# Antibody variants against an ArsR family regulator

This site on an ArsR family transcriptional regulator from Micrococcaceae posed a problem of mixed chemistry. Its helices and an intervening loop placed a few hydrophobic side chains among charged and polar groups, which need new partners when an antibody displaces their water. All structures and outcomes here were computed, not measured, and real binding may differ.

Target sequence: MTAIFSMTPLRAEILRHLSISGGGVTSGDIGRALSVNYRTVGRHLALLEELGIVEANATEQRQGVHVRYRLNTENMKSAERALAKYLHGK

Starting antibody Fv: VH: QITLKESGPTLVKPTQTLTLTCTFSGFSKSVSEMNASWIRQPPGKALEWLASILLGYGKSYNPSLKSRLTVTKDTSKNQVVLTMTNMDPVDTATYYCARTTQNELDYWGQGTLVTVSS VL: DIQMTQSPSSLSTSVGDRVTITCRASQDIDGVLAWYQQKPGKAPKLLIYDASKLQSGVASRFSGSGSGTDFTFTISSLQPEDVATYFCQQHLDTLITFGQGTKLEIK

A model of the two together, with the target as the first chain:
Amino acid sequence: MTAIFSMTPLRAEILRHLSISGGGVTSGDIGRALSVNYRTVGRHLALLEELGIVEANATEQRQGVHVRYRLNTENMKSAERALAKYLHGK
Amino acid sequence: QITLKESGPTLVKPTQTLTLTCTFSGFSKSVSEMNASWIRQPPGKALEWLASILLGYGKSYNPSLKSRLTVTKDTSKNQVVLTMTNMDPVDTATYYCARTTQNELDYWGQGTLVTVSS
Amino acid sequence: DIQMTQSPSSLSTSVGDRVTITCRASQDIDGVLAWYQQKPGKAPKLLIYDASKLQSGVASRFSGSGSGTDFTFTISSLQPEDVATYFCQQHLDTLITFGQGTKLEIK
Repeated sequence: MTAIFSMTPLRAEILRHLSISGGGVTSGDIGRALSVNYRTVGRHLALLEELGIVEANATEQRQGVHVRYRLNTENMKSAERALAKYLHGK
Repeated sequence: QITLKESGPTLVKPTQTLTLTCTFSGFSKSVSEMNASWIRQPPGKALEWLASILLGYGKSYNPSLKSRLTVTKDTSKNQVVLTMTNMDPVDTATYYCARTTQNELDYWGQGTLVTVSS
Repeated sequence: DIQMTQSPSSLSTSVGDRVTITCRASQDIDGVLAWYQQKPGKAPKLLIYDASKLQSGVASRFSGSGSGTDFTFTISSLQPEDVATYFCQQHLDTLITFGQGTKLEIK
């Protein structure tokens, strides 16, 4: 619940980019598209991954690997529905 | 040639609102597709970030000043605009605009000195 | 809320000397740190981004290292044109913070 309400403009742009991309993209791809440092993008992606809103192609070993992210559309829709219920009194 | 140029008043009285514009020239993209930041530097002192505006029009502000700051884009003039309310003599500084990229602040304007006095 | 502490605040040394400036963040900023050079009356110039990556057109005598909270900027052999004030800057999230600056002079 609180994670959805803590949406920042940058975090929203990252989600929008993932939605439009259709396939897996790296934090570097997103950073170039949004003109934001890839480590900053990575920090937001890690938060979204922890919430289950985005998925990564690697879970443990990430050093030296091009980690690719995609939107978890089912979980995103669930989060949207939960927000809508909360805003309308449940 | 790629340039950023700050423009606006050089003398402001206490309590007045400062409005500065930053004009982007020579870039291959319009300001609607770029991130920009405003930074100030009091004479002889450190740089202080004021605000940033993202290509998606998301905004971030220095928390200590955010109640006084507004940053916007004017895409028709290829400009980024900063408004700072309730000016005080301590706000006397050189004000810079800069393009903000994944490689940080890679292009800076020349700066404009704004003096706040009676 | 991230504070950046530079040291030293000023430095006087000789042409040809190795110069080292440090920057410490109050919390882990990964490697999202830049170094700028500012000559009197001029806007800052980006030298190094991502802690260690040299900006295009910048002389190879400039370098940076570090991650987490402790960062170092180095001039391998000081040249007369390097007289300036140097600033570090973090941008881990949406907020930008500069160090207080280090004024570099030649003896």

H: and L: mark the antibody's heavy and light chains, and target residues carry no prefix. Numbering runs sequentially along each chain. Each design was made from, and compared with, the best so far, called the parent.

1. The first design combined H:Leu55 to Tyr in CDR-H2 with L:Gly31 to Trp in CDR-L1. The leucine had rested against Leu34, while the glycine grazed Arg39. The model estimated that the pair greatly diminished binding, and the start remained the parent. No reliable pose emerged, so crowding by one or both rings was only a guess.

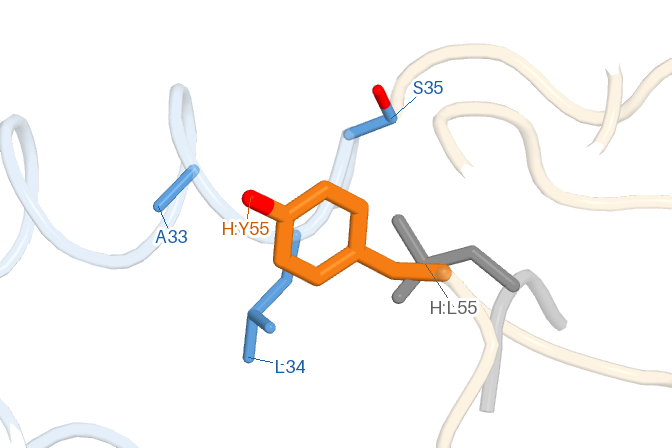
H:Leu55 to Tyr, with the old side chain gray, the new one orange, and target residues Ala33, Leu34 and Ser35 blue. In every panel, a dashed line is a polar contact in that particular model; the text counts only contacts that most of the models share.

2. H:Tyr57 to Gly removed a CDR-H2 side chain that had no consistent contact with the target. The predicted effect on binding was an improvement, and this design became the parent. The glycine itself only brushed Glu13, but the backbones of H:Gly56 and H:Gly58 now hydrogen-bonded to that glutamate, and H:Leu54 packed against it. The more flexible loop could probably settle around the carboxylate.

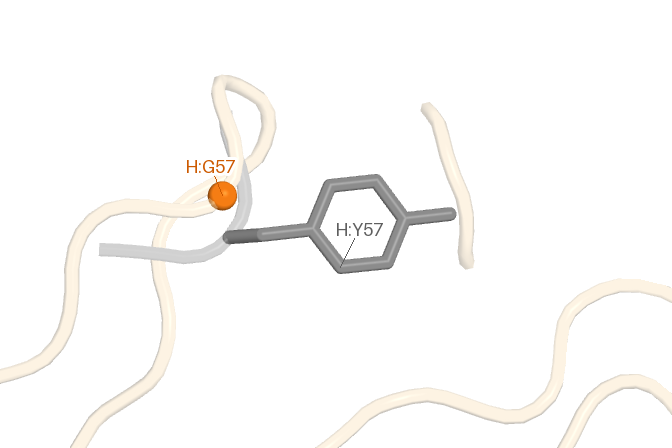
H:Tyr57 to Gly, with no target residue near enough to be drawn.

3. L:Val32 to Gln in CDR-L1 came with L:Thr94 to Gln in CDR-L3. The valine had packed against Asn37 and Arg39, whereas the threonine had no regular partner. Swapping in both glutamines was predicted to leave a far weaker binder, and neither was kept. The complex could not be modelled with confidence. Losing the valine's compact packing was a plausible cause, but the mutations were not separated.

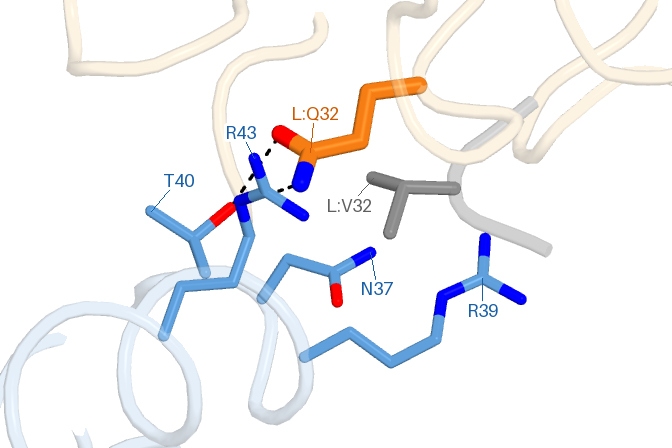
L:Val32 to Gln beside target residues Asn37, Arg39, Thr40 and Arg43.

4. H:Val31 to Ile in CDR-H1 was paired with L:His91 to Tyr in CDR-L3. The valine had made no lasting contact, and the histidine had a backbone hydrogen bond to Thr40. By the model's estimate, binding fell sharply, so the parent stood. With no dependable pose, the contacts could not show which mutation was responsible.

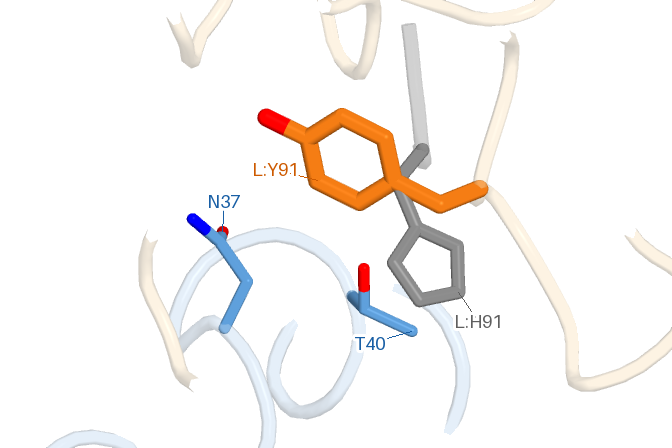
L:His91 to Tyr near target residues Asn37 and Thr40.

5. Next came H:Asn35 to Arg in CDR-H1 and H:Leu55 to Val. The asparagine had hydrogen-bonded to the backbone of Leu34 and Ser35, and the leucine had leaned on Leu34. Judged against the parent, the computed effect was a gain in binding, and both were carried forward. The arginine kept the bond to Ser35 and packed against it, while the valine still met Leu34.

Elsewhere, the H:Gly57 backbone bonded to Glu13, L:Thr94 reached Leu10, and H:Gln102 traded its Ser35 contacts for packing against Arg32. L:His91 lost its bond to Thr40. The benefit seemed to come from a broad resettling of the interface, attributable to neither mutation alone.

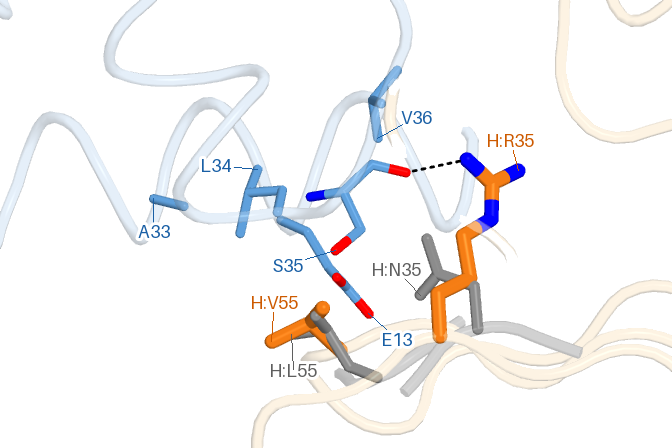
H:Asn35 to Arg and H:Leu55 to Val, with target residues Glu13, Leu34, Ser35 and Val36.

6. H:Gly58 to Asn added a side chain where the backbone already bonded to Glu13. Swapping in asparagine was expected to give an about equally good binder, and the parent was retained. The backbone bond survived, joined by a side-chain hydrogen bond to Glu13 and packing against Pro9 and Glu13. These gains may only have repaid the cost of desolvating and ordering the amide.

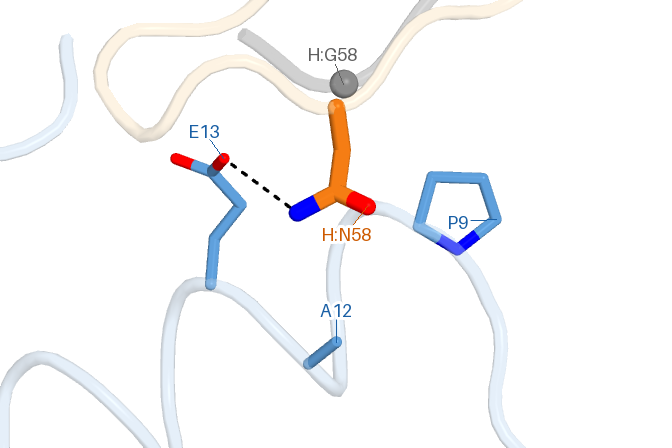
H:Gly58 to Asn beside target residues Pro9, Ala12 and Glu13.

7. H:Ser60 to Ile in CDR-H2 accompanied H:Glu104 to Gly in CDR-H3. The serine had lacked a stable contact, and the glutamate had just reached Asn37. The model estimated that these mutations boosted binding, making this the new parent. The isoleucine packed against Pro9, while the glycine had no persistent partner. Covering the nonpolar proline ring could have helped, as could removing a charge near the interface.

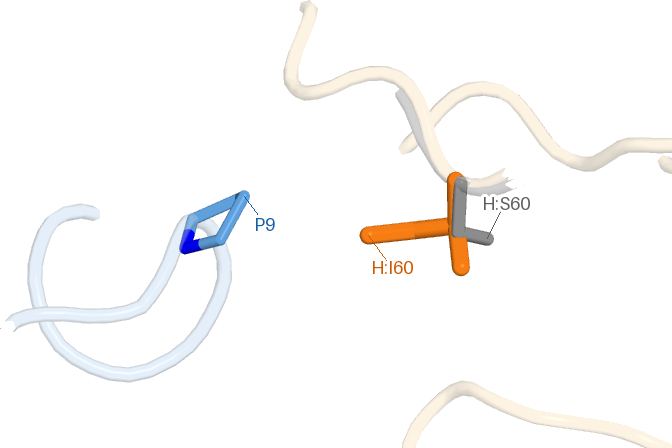
H:Ser60 to Ile next to target residue Pro9.

8. H:Gly57 to Ser altered another residue whose backbone bonded to Glu13. Its predicted effect on binding was neutral, and glycine stayed. The bond persisted, although H:Gln102 lost its packing against Arg32. The loop apparently tolerated a small side chain here better than the original tyrosine.

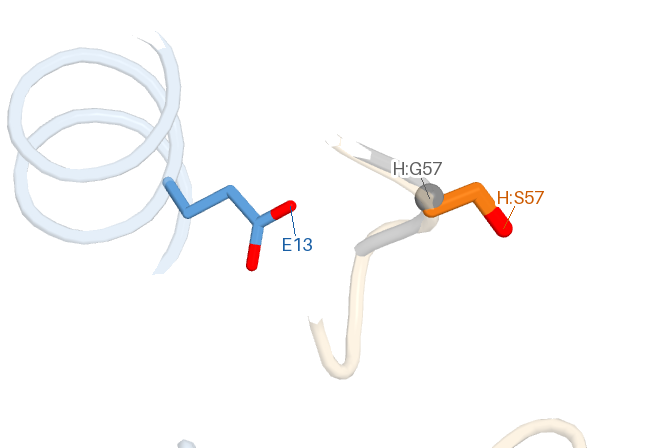
H:Gly57 to Ser with target residue Glu13.

9. L:His91 to Tyr was now tried alone, in a parent where the histidine only skimmed Asn37 and Thr40. The swap left a binder modelled as about equally strong, and it was not adopted. The tyrosine packed against Asn37, L:Asp50 gained a salt bridge to Arg39, and L:Asp93 met Thr40. This tolerance suggested that the loss in design 4 involved H:Val31 to Ile, the combination, or that earlier parent's geometry.

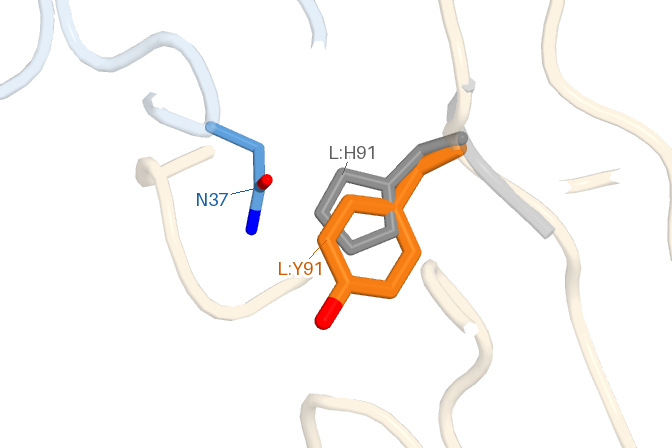
L:His91 to Tyr beside target residue Asn37.

10. H:Leu54 to Trp enlarged a CDR-H2 residue nestled against Pro9, Leu10 and Glu13. The model estimated a large loss of binding, and leucine was retained. Tryptophan still touched Pro9 and Leu10, but not Glu13, and the backbone bonds from H:Gly56, H:Gly57 and H:Gly58 to that glutamate all disappeared. The bulky indole probably pushed the loop away from it.

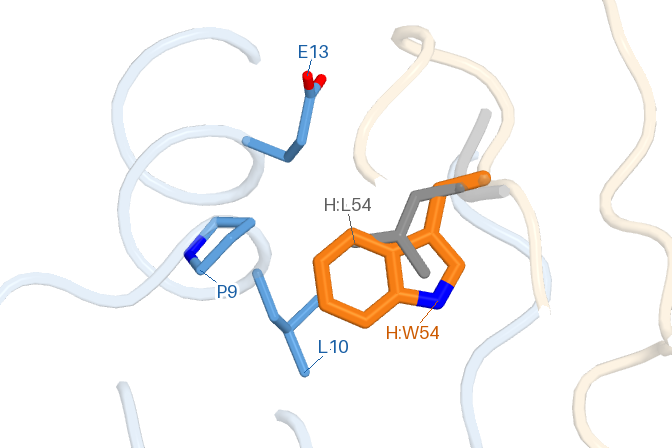
H:Leu54 to Trp among target residues Pro9, Leu10 and Glu13.

11. H:Arg35 to Gly was combined with L:Leu92 to Phe in CDR-L3. The arginine had bonded to and packed against Ser35, while the leucine had contacted Arg43 and made a backbone bond to Thr40. Relative to the parent, the computed effect was reduced binding, so both were dropped. Phenylalanine preserved the leucine's contacts, and L:Asp93 gained a salt bridge to Arg43, but glycine scarcely reached Ser35. That lost grip was the likelier cause, though it was not isolated.

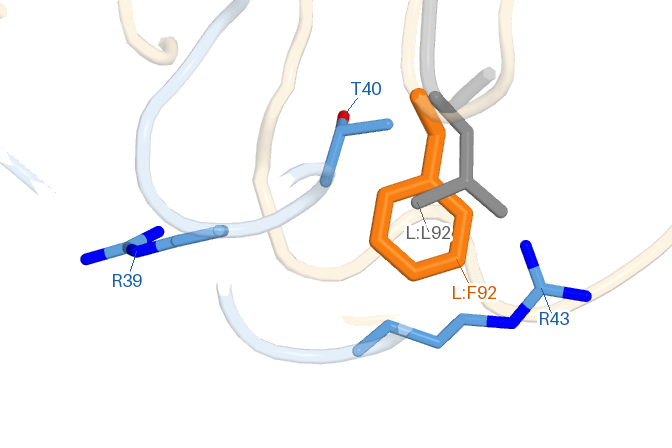
L:Leu92 to Phe near target residues Arg39, Thr40 and Arg43.

12. H:Thr101 to Leu in CDR-H3 came with L:Val32 to Asn. The threonine had lightly touched Ser35, and the valine had lain against Asn37 and Arg39. Swapping in this pair was predicted to give a weaker binder, and the parent held. The leucine remained marginal, while the asparagine replaced packing with a hydrogen bond to Asn37. H:Gln102 shifted from Arg32 and Asn37 back to Ser35, and H:Ile60 left Pro9. The losses apparently outweighed the gains, which included a salt bridge from L:Asp30 to Arg39.

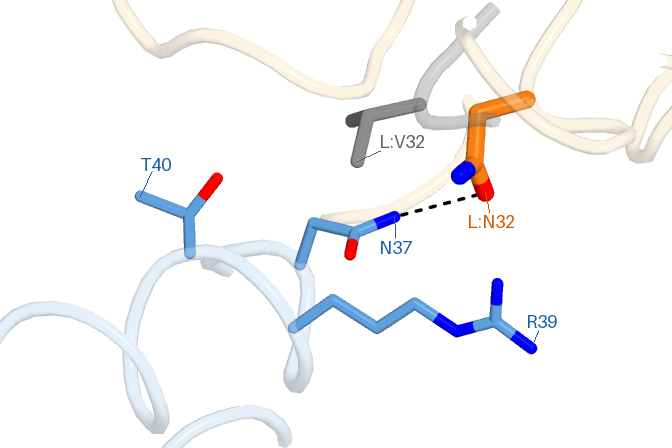
L:Val32 to Asn with target residues Asn37, Arg39 and Thr40.

13. H:Arg35 to His and H:Thr101 to His both lay by Ser35, which the arginine had bonded to and the threonine had grazed. The model estimated essentially unchanged binding, and neither was kept. H:His35 maintained the hydrogen bond to the Ser35 backbone, while H:His101 stayed peripheral. Together with design 11, this suggested that the bond mattered more than arginine's length or charge.

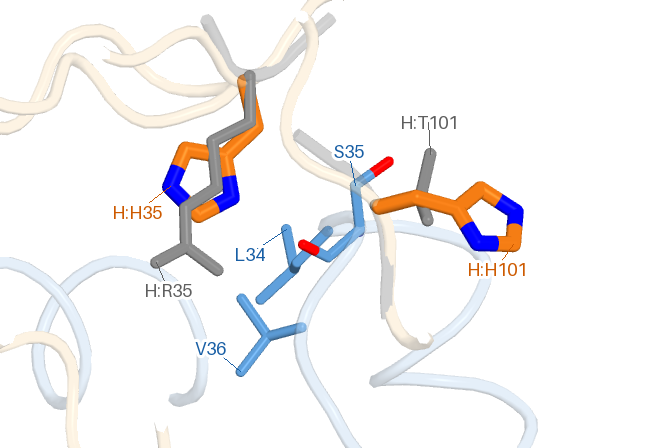
H:Arg35 to His and H:Thr101 to His beside target residues Leu34, Ser35 and Val36.

14. H:Val55 to Tyr and L:Val32 to Lys replaced the valines that covered Leu34 and the Asn37 and Arg39 pair, respectively. The predicted effect was a severe reduction in binding, leaving the parent in place. No trustworthy pose was obtained. Tyrosine may have been too large, consistent with design 1, and lysine may have been repelled by Arg39.

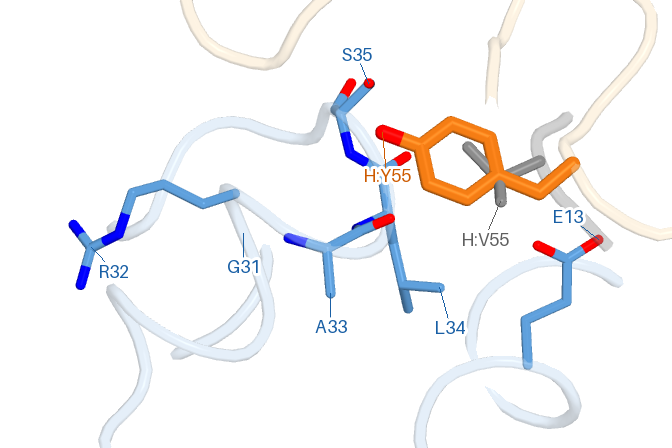
H:Val55 to Tyr, laid onto the parent's pose, near target residues including Glu13, Ala33 and Leu34.

15. L:Val32 to Ile was paired with L:His91 to Tyr. The valine had packed against Asn37 and Arg39, with the histidine just touching Asn37 and Thr40. Swapping in both was expected to leave a comparable binder, and the parent was kept. Each new residue reproduced its predecessor's contacts. L:Asp30 and L:Asp50 formed salt bridges to Arg39, and L:Leu92 gained a backbone bond to Arg43, but L:Asp30 lost packing against Arg39 and H:Gln102 against Arg32. Isoleucine probably fitted because it shares valine's branched, nonpolar character.

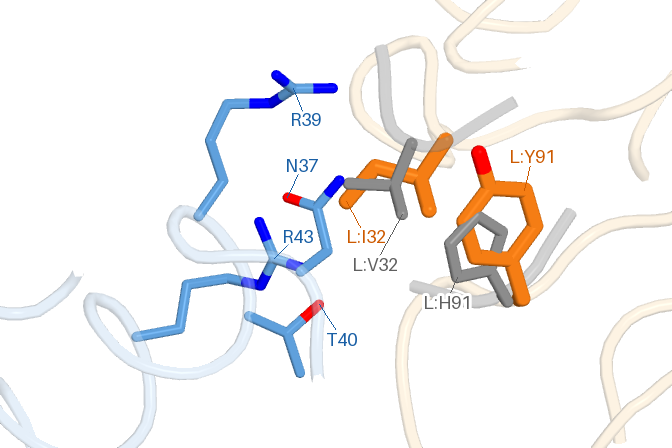
L:Val32 to Ile and L:His91 to Tyr with target residues Asn37, Arg39, Thr40 and Arg43.

Design 7 ranked best overall, with predicted binding far better than the start's and a confidently modelled interface. It carried H:Asn35 to Arg, H:Leu55 to Val, H:Tyr57 to Gly, H:Ser60 to Ile and H:Glu104 to Gly.

Final sequence: VH: QITLKESGPTLVKPTQTLTLTCTFSGFSKSVSEMRASWIRQPPGKALEWLASILVGGGKIYNPSLKSRLTVTKDTSKNQVVLTMTNMDPVDTATYYCARTTQNGLDYWGQGTLVTVSS VL: DIQMTQSPSSLSTSVGDRVTITCRASQDIDGVLAWYQQKPGKAPKLLIYDASKLQSGVASRFSGSGSGTDFTFTISSLQPEDVATYFCQQHLDTLITFGQGTKLEIK

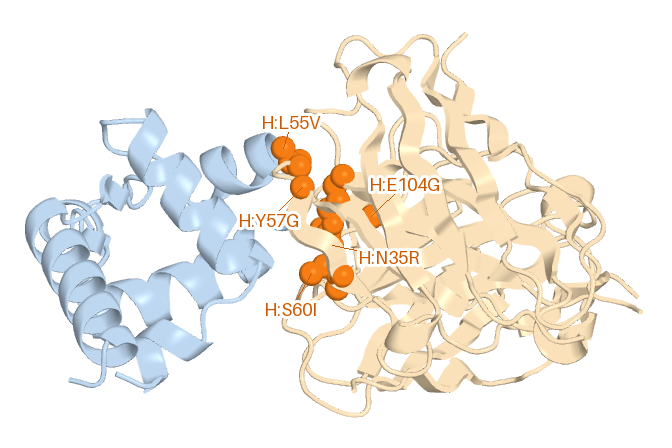
The whole final complex, with the target pale blue, the antibody pale orange, and side chains that differ from the start as orange spheres.

For this target, the predictions favored a CDR-H2 loop with small residues at H:56 to H:58, offering its backbone to Glu13. Around it they favored moderate aliphatic side chains: H:Leu54 against Pro9, Leu10 and Glu13, H:Val55 against Leu34, and H:Ile60 against Pro9. The target's loop was best met by arginine or histidine at H:35, bonding to the Ser35 backbone, with H:Gln102 along Val36 and Asn37.

On the light chain, they favored valine or isoleucine at L:32, surrounded by polar contacts from L:Asp30 and L:Gly31 to Arg39, L:Asp50 to Asn37, L:Leu92 to Thr40 and L:Asp93 to His44. Extra salt bridges brought no evident advantage. The clearest thing to avoid was tryptophan at H:54. Tyrosine at H:55, glycine at H:35 and polar or charged residues at L:32 were also disfavored, although each was seen only alongside another mutation.